Reading an antibody interface on a DUF4880 protein

A tryptophan, with its broad indole ring, sits in a loop between helices at the chosen site on a DUF4880 domain-containing protein from Burkholderiales. The binder is an antibody Fv. Every structure and outcome here comes from a model's prediction, not from an experiment.

Target: METNEWIARCSARLHAQWPRLHREQRDEVARDLWHDQRWQQSEPEVAVVEWLSQGIPVPVGTQL

Starting binder: VH: EVQLVESGGGLVQPGGSLRLSCAASGFTFSSYDMHWVRQAPGKGLEWVASIETRDGDTYYADSVKGRFTISADTSKNTAYLQMNSLRAEDTAVYYCARDTYTGRGGIAYWGQGTLVTVSS VL: DIQMTQSPSSLSASVGDRVTITCRASQSIFFILAWYQQKPGKAPKLLIYSATSLQSGVPSRFSGSRSGTDFTLTISSLQPEDFATYYCQQSLSESWTFGQGTKVEIK

Backbone model:
């Protein structure tokens, strides 16, 4: 699966599970999940649900 | 310094209208969601409405849908809450608030609130 | 709407006590829960976001934990400035909901 396709599917599933997560933040989380070895072999939808269920915070920079 | 200043509260009769303003400073306004949260006297917190300032998408509590309209003017760094068909149960302090950037929950910045009293 | 049920509604404690407040969601909200402190006449202050993450500037005596749909705020050693009302809040769904609040009073 192409990286962009994986990220796009991941971001779409995040939107379905967490409607109030901003588009920019969904894409950032999706990119972060892609770069985490734990998730690279998973389908994007599985990765999202497992990440949400485990309660592991996504490393995201703070903006002002 | 992030600052949020509410204005426009006051006394209004049932069925009346009122417009609240929230002047924001100290951050890039279009980069954050804005929220209104209210608190009736002696009661808990109740989320009222949110707006995504970049996209204009809006969200409302069921208790206010069809009566309240949240909006934002990015050229003025100001969010608004238009309140129509006011009821006694809308009596509350109304806080303007901004989220923590991440959007993962948490409202990090709050104004000092403006009181709306709906009474005959 | 997702209901957030806090317990207890109030508690009395002494300075130095360990205080635990719980919040239960009516359905899964994953880790998407925040805790707030509010003192009379003041706006709420964010303490914890994402169930366990400490907001910048919040003392380390505050901590959050999660087990399924049960969430806990713990104050490890209560200080005089911690007497306040505490709220949990979910922000997963389109409609956000707060718990009813827990008032922490001096014993």
């Amino acid at each position: 699966m192409e990286t962009n396709e994986w990220i796009a599917r991941c971001s779409a599933r995040l939107h379905a599970q967490w409607p109030r997560l901003h588009r920019e933040q969904r894409d950032e989380v999706a990119r972060d999940l892609w770069h985490d070895q734990r998730w690279q072999q998973s389908e994007p939808e599985v990765a999202v649900v497992e990440w949400l269920s485990q309660g592991i915070p996504v490393p995201v920079g703070t903006q002002l | 310094e992030v600052q949020l200043v509410e204005s426009g509260g006051g006394l209004v009769q049932p069925g009346g209208s009122l417009r609240l303003s929230c002047a924001a400073s100290g951050f890039t306004f279009s980069s954050y969601d804005m929220h209104w949260v209210r608190q009736a006297p002696g009661k808990g917190l109740e989320w009222v409405a949110s707006i995504e300032t970049r996209d204009g998408d809006t969200y409302y509590a069921d208790s206010v849908k069809g009566r309240f309209t949240i909006s934002a003017d990015t050229s003025k760094n100001t969010a608004y809450l238009q309140m129509n068909s006011l009821r006694a149960e809308d009596t509350a302090v109304y806080y303007c608030a901004r989220d923590t950037y991440t959007g993962r929950g948490g409202i990090a910045y709050w104004g000092q609130g403006t009181l709306v009293t709906v009474s005959s | 709407d997702i209901q957030m049920t806090q317990s207890p509604s109030s508690l009395s404690a002494s300075v130095g006590d360990r205080v635990t407040i719980t919040c239960r969601a009516s359905q899964s909200i994953f880790f998407i829960l925040a805790w707030y402190q509010q003192k009379p006449g003041k706006a709420p202050k964010l303490l914890i976001y994402s169930a366990t993450s400490l907001q910048s500037g919040v003392p380390s005596r505050f901590s959050g934990s999660r087990s399924g749909t049960d969430f806990t705020l713990t104050i490890s050693s209560l200080q005089p400035e911690d007497f306040a009302t505490y709220y949990c809040q979910q922000s997963l769904s389109e409609s956000w909901t707060f718990g009813q609040g827990t008032k922490v009073e001096i014993k």

Numbering runs sequentially along each chain. Binder residues are marked heavy-chain or light-chain, and their contact partners belong to the target. Each candidate is built from, and compared with, the parent: the best design so far.

Candidate 1. Heavy-chain Arg54 forms a salt bridge with Glu24, heavy-chain Gly103 grazes Trp18, Arg20 and Leu21, and light-chain Phe30 rests on Leu52. What follows from heavy-chain Arg54→Tyr and Gly103→Glu with light-chain Phe30→Leu? Result: It scores below the parent and has no reliable pose. Losing the salt bridge or placing a charge near Leu21 could be responsible.

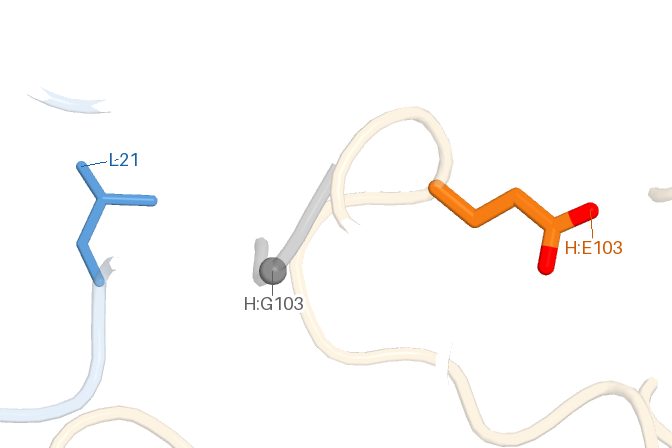
Heavy-chain Gly103→Glu overlaid on the parent's pose near Leu21, with the old side chain gray, the new one orange and target residues blue. Each close-up shows one of several predicted models, with close polar atoms joined by dashes; the discussion ignores those that don't recur across predictions.

Candidate 2. Heavy-chain Tyr32 hydrogen-bonds to the Leu64 backbone, and heavy-chain Tyr59 lies against Arg20. How do Tyr32→Arg and Tyr59→Phe fare together? Result: The pair is predicted to be harmless, and the parent stays. Arg32 makes a salt bridge with Glu24, perhaps offsetting the lost bond. Phe59 still meets Arg20, suggesting that the hydroxyl is dispensable.

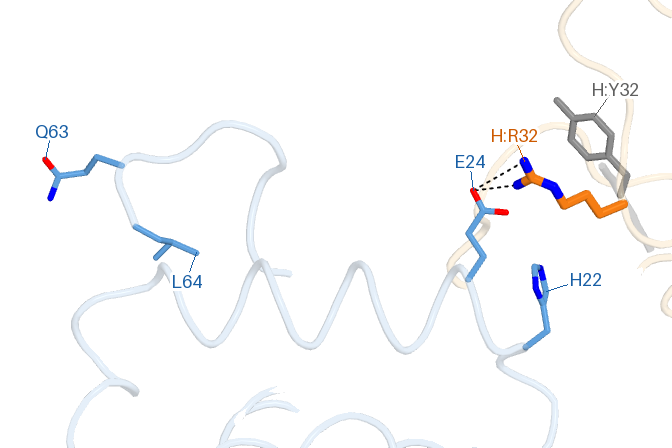
Heavy-chain Tyr32→Arg with His22, Glu24, Gln63 and Leu64.

Candidate 3. Heavy-chain Thr102 brushes Leu21, Gln25 and Val60, while light-chain Glu94 touches Pro19 and bonds through its backbone to Arg20. What about Thr102→His with Glu94→Tyr? Result: The candidate ranks far worse. The model cannot place it confidently; either new ring might crowd the interface.

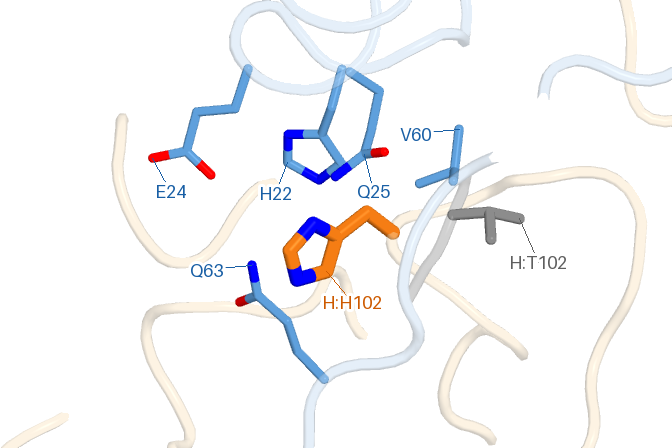
Heavy-chain Thr102→His overlaid on the parent's pose, with His22, Glu24, Gln25, Val60 and Gln63.

Candidate 4. Heavy-chain Tyr59, in CDR-H2, presents its ring to Arg20. What does Tyr59→Met do alone? Result: The substitution is predicted to be harmful. Methionine still reaches Arg20, but heavy-chain Arg104 loses Trp18. A flexible chain probably supports arginine's flat, charged group less well than an aromatic face does.

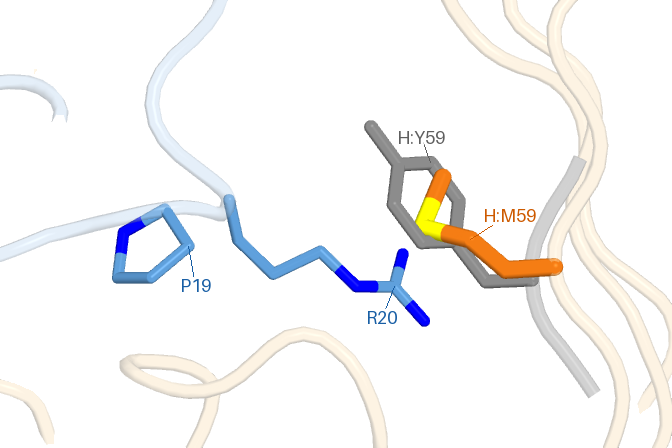
Heavy-chain Tyr59→Met beside Pro19 and Arg20.

Candidate 5. Light-chain Phe30 sits against Leu52, and light-chain Ser93 only skims Arg20. How does Phe30→Pro with Ser93→Thr compare? Result: It scores below the parent, with its placement uncertain. Proline may remove nonpolar contact and constrain CDR-L1, though its effect cannot be separated from threonine's.

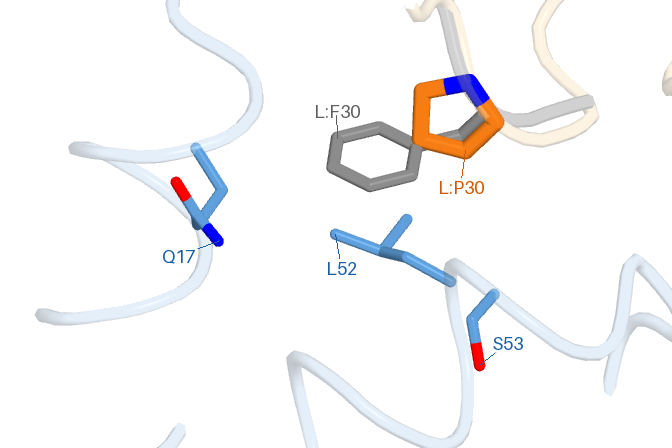
Light-chain Phe30→Pro with Gln17, Leu52 and Ser53.

Candidate 6. Heavy-chain Tyr59 again starts against Arg20. What happens with Tyr59→Arg? Result: This ranks worse, and no dependable pose emerges. A positive charge facing another, in place of an aromatic ring, is a plausible cause.

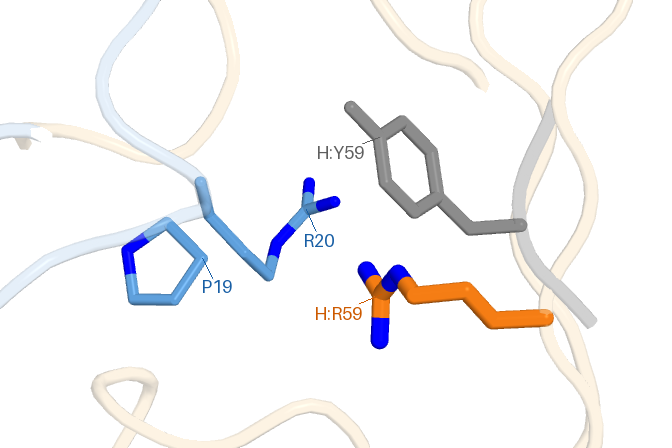
Heavy-chain Tyr59→Arg near Pro19 and Arg20.

Candidate 7. Light-chain Phe31, in CDR-L1, contacts Trp18, Trp51, Leu52 and Gly55. What does adding a hydroxyl through Phe31→Tyr do? Result: Predicted to be helpful, it gives the new parent. Tyr31 lies along Ser53, Gln54 and Gly55, where a helix ends, and this more polar surface may suit it. Heavy-chain Tyr101 gains Val60, while heavy-chain Asp55 loses its Arg23 salt bridge and heavy-chain Arg104 leaves Trp18.

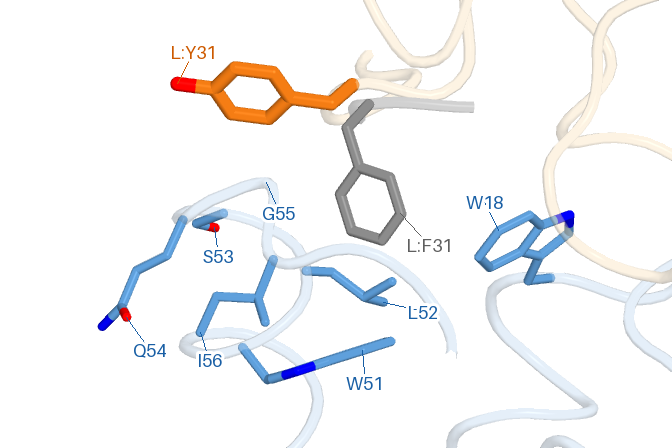
Light-chain Phe31→Tyr with Trp18 and the stretch from Trp51 to Ile56.

Candidate 8. Heavy-chain Thr58 has no lasting target contact, and heavy-chain Gly103, in CDR-H3, bonds through its backbone to Gln25. Where do Thr58→Ile and Gly103→Phe leave the design? Result: It scores above the parent, and both substitutions carry forward. Phe103 nestles among Trp18, Leu21, Gln25, Val29 and Ile56, while Ile58 makes no consistent contact. The pose shifts: heavy-chain Glu52 gains a salt bridge and light-chain Leu92 a backbone hydrogen bond, both with Arg20, as heavy-chain Tyr101 and Thr102 release Val60 and His22. Covering the largely nonpolar patch probably helps, though neither substitution is tested alone.

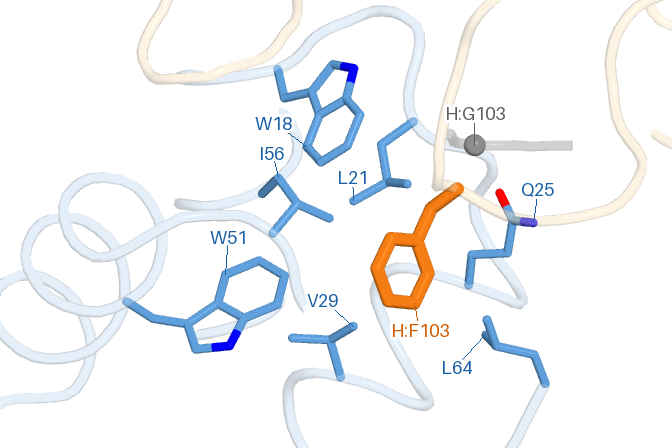
Heavy-chain Gly103→Phe among Trp18, Leu21, Gln25, Val29, Trp51, Ile56 and Leu64.

Candidate 9. Heavy-chain Arg104 now lacks a steady partner, and light-chain Tyr49, in the framework, grazes Val58. What comes of Arg104→Thr with Tyr49→Met? Result: It ranks about level, so the parent stands. Thr104 skims Trp18 and Ile56, Met49 holds no contact, heavy-chain Asp55 bonds to His22, and light-chain Tyr31 gains contact with Ser53. Neither replaced side chain seems to contribute much in this parent.

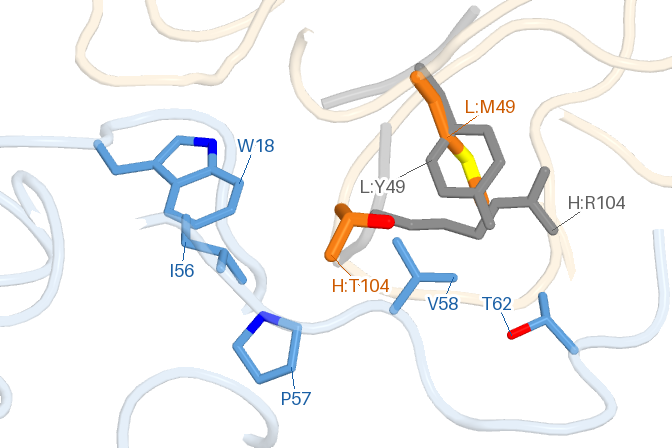
Heavy-chain Arg104→Thr and light-chain Tyr49→Met with Trp18, Ile56, Pro57, Val58 and Thr62.

Candidate 10. Heavy-chain Phe103 covers the patch around Leu21. In CDR-L3, light-chain Ser91 brushes Trp18 and Arg20, while light-chain Leu92 rests on Trp18 and shares a backbone bond with Arg20. How do Phe103→Val, Ser91→Tyr and Leu92→Arg fare? Result: The trio ranks better and becomes the parent. Val103 keeps Leu21 and Ile56, Tyr91 lies against Trp18 and bonds to it through the backbone, and Arg92 contacts Gln17, hydrogen-bonding to its side chain and backbone. Tyrosine may take over covering Trp18 while arginine adds a polar anchor, but the credit belongs to the set.

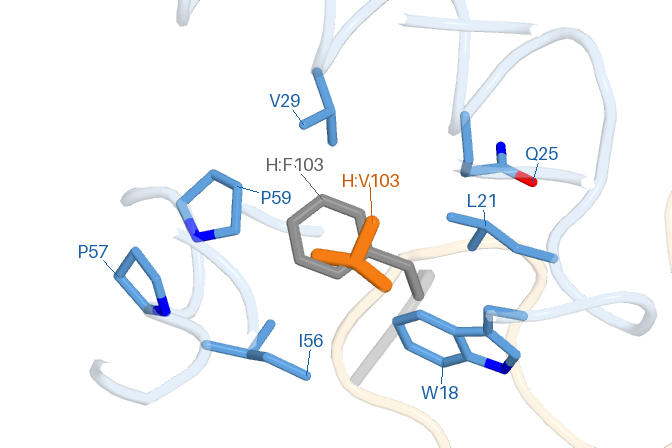
Heavy-chain Phe103→Val with Trp18, Leu21, Gln25, Val29, Ile56, Pro57 and Pro59.

Candidate 11. Heavy-chain Arg98 bonds to the Leu64 backbone, and light-chain Arg92 holds Gln17. What is the effect of Arg98→Phe with Arg92→Val? Result: It scores far below the parent and lacks a trustworthy pose. Neither new side chain can donate hydrogen bonds, so both anchors are probably lost.

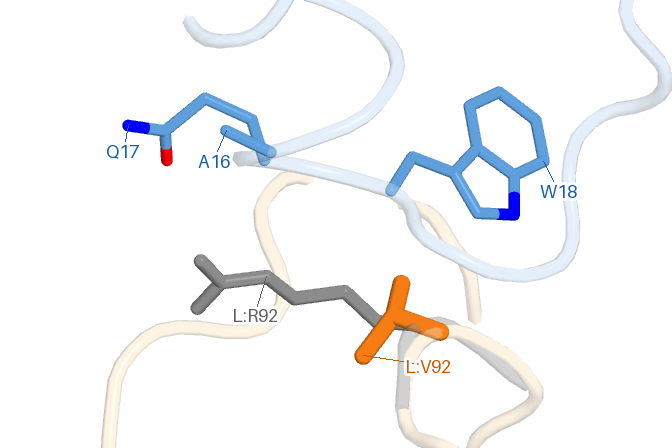
Light-chain Arg92→Val overlaid on the parent's pose, with Ala16, Gln17 and Trp18.

Candidate 12. Heavy-chain Asp55 lightly touches His22 and Arg23, and heavy-chain Arg104 now leans on Val58. What do Asp55→Glu and Arg104→Phe change? Result: The ranking holds about even, and the parent is kept. Glu55 bonds to His22, and Phe104 meets Trp18, Leu21, Ile56 and Pro59. However, heavy-chain Asp33 stops resting on His22 and heavy-chain Val103 loses Ile56, so gains and losses may cancel.

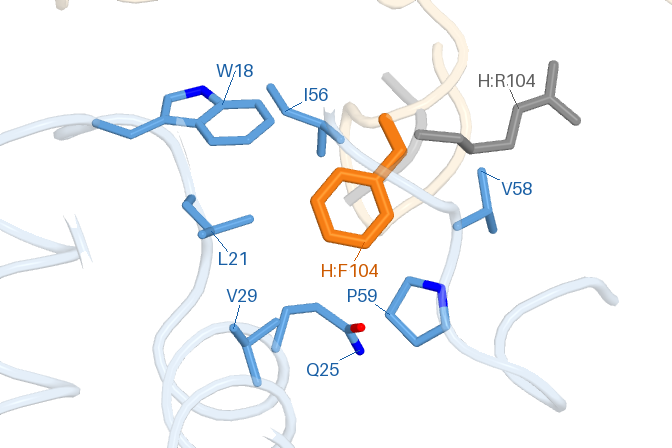
Heavy-chain Arg104→Phe among Trp18, Leu21, Gln25, Val29, Ile56, Val58 and Pro59.

Candidate 13. Heavy-chain Tyr32 grazes Leu64, heavy-chain Asp33 touches and bonds to His22, and light-chain Arg92 bonds to Gln17. What about Tyr32→Thr, Asp33→Arg and Arg92→Lys? Result: The set is predicted to be very harmful, leaving the pose unresolved. Reversing the charge beside His22 may hurt, and lysine may not reproduce arginine's hydrogen bonds.

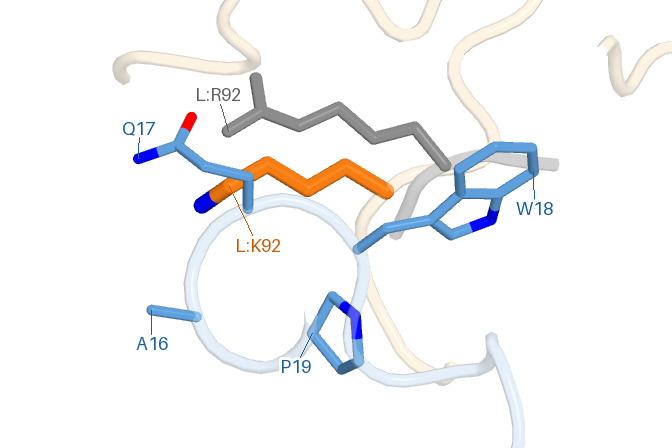
Light-chain Arg92→Lys with Ala16, Gln17, Trp18 and Pro19.

Candidate 14. Heavy-chain Asp33 engages His22, while heavy-chain Tyr59 and light-chain Trp96 both contact Arg20. How do Asp33→Ser, Tyr59→Trp and Trp96→Gln compare? Result: Together they rank worse. Ser33 keeps a bond to His22, Trp59 and Gln96 still meet Arg20, and light-chain Glu94 trades its packing on Pro19 for Arg20. With so much preserved, the contacts do not clearly explain the drop.

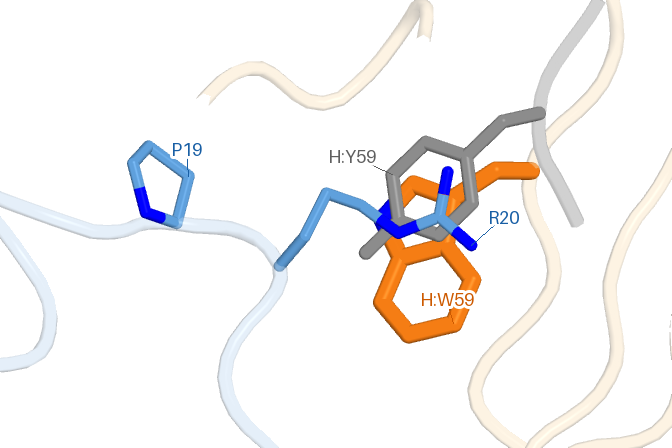
Heavy-chain Tyr59→Trp beside Pro19 and Arg20.

Candidate 15. Light-chain Phe30 touches Gln17 and Leu52, and light-chain Arg92 bonds to Gln17. What follows from Phe30→Gly with Arg92→Met? Result: The pair scores far below the parent. Gly30 hardly reaches Leu52, Met92 contacts Gln17 and Trp18 without hydrogen bonds, and heavy-chain Asp33 no longer rests on His22. Losing both the ring and the polar anchor probably loosens this edge of the interface.

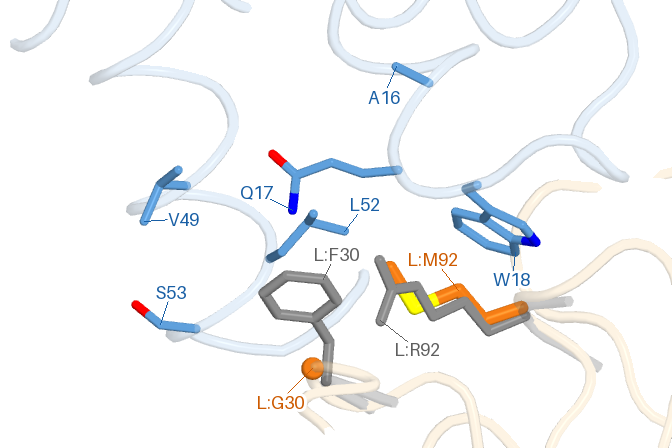
Light-chain Arg92→Met and Phe30→Gly with Ala16, Gln17, Trp18, Val49, Leu52 and Ser53.

The best design is candidate 10, which ranks far better than the start and has a confidently predicted interface. It carries heavy-chain Thr58→Ile and Gly103→Val with light-chain Phe31→Tyr, Ser91→Tyr and Leu92→Arg.

Final binder: VH: EVQLVESGGGLVQPGGSLRLSCAASGFTFSSYDMHWVRQAPGKGLEWVASIETRDGDIYYADSVKGRFTISADTSKNTAYLQMNSLRAEDTAVYYCARDTYTVRGGIAYWGQGTLVTVSS VL: DIQMTQSPSSLSASVGDRVTITCRASQSIFYILAWYQQKPGKAPKLLIYSATSLQSGVPSRFSGSRSGTDFTLTISSLQPEDFATYYCQQYRSESWTFGQGTKVEIK

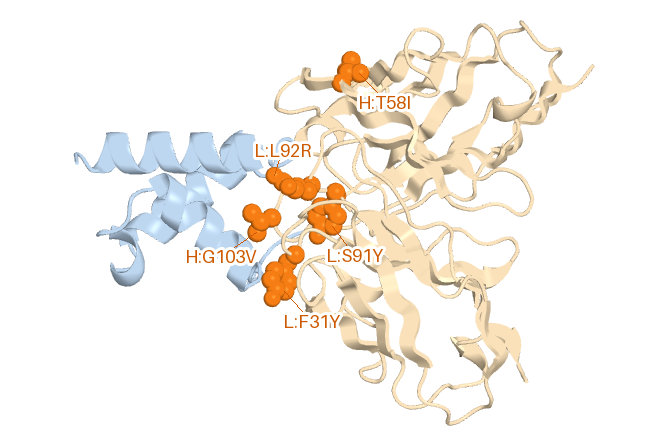
The final complex, with the target pale blue, the binder pale orange and side chains that differ from the start as orange spheres.

What does this target want? The predictions favor close coverage of the stretch from target Gln17 to His22. Trp18 takes light-chain Tyr91 and Ile32, and Gln17 takes hydrogen bonds from light-chain Arg92. Arg20 sits against heavy-chain Tyr59 and light-chain Trp96, with acidic heavy-chain Glu52 as its partner. Nearby, the predictions favor a nonpolar side chain at heavy-chain position 103 for Leu21 and Ile56, phenylalanine at light-chain position 30 for Leu52, and tyrosine at light-chain position 31 for Ser53 to Gly55. Heavy-chain Asp33, Arg54 and Arg98 supply polar links to His22, Glu24 and Leu64, while heavy-chain position 104 appears tolerant.

The clearest things to avoid are methionine and arginine at heavy-chain position 59. Replacing light-chain Phe30 or Arg92, or putting an acid at heavy-chain position 103, also accompanies poorer predictions, though always alongside other substitutions.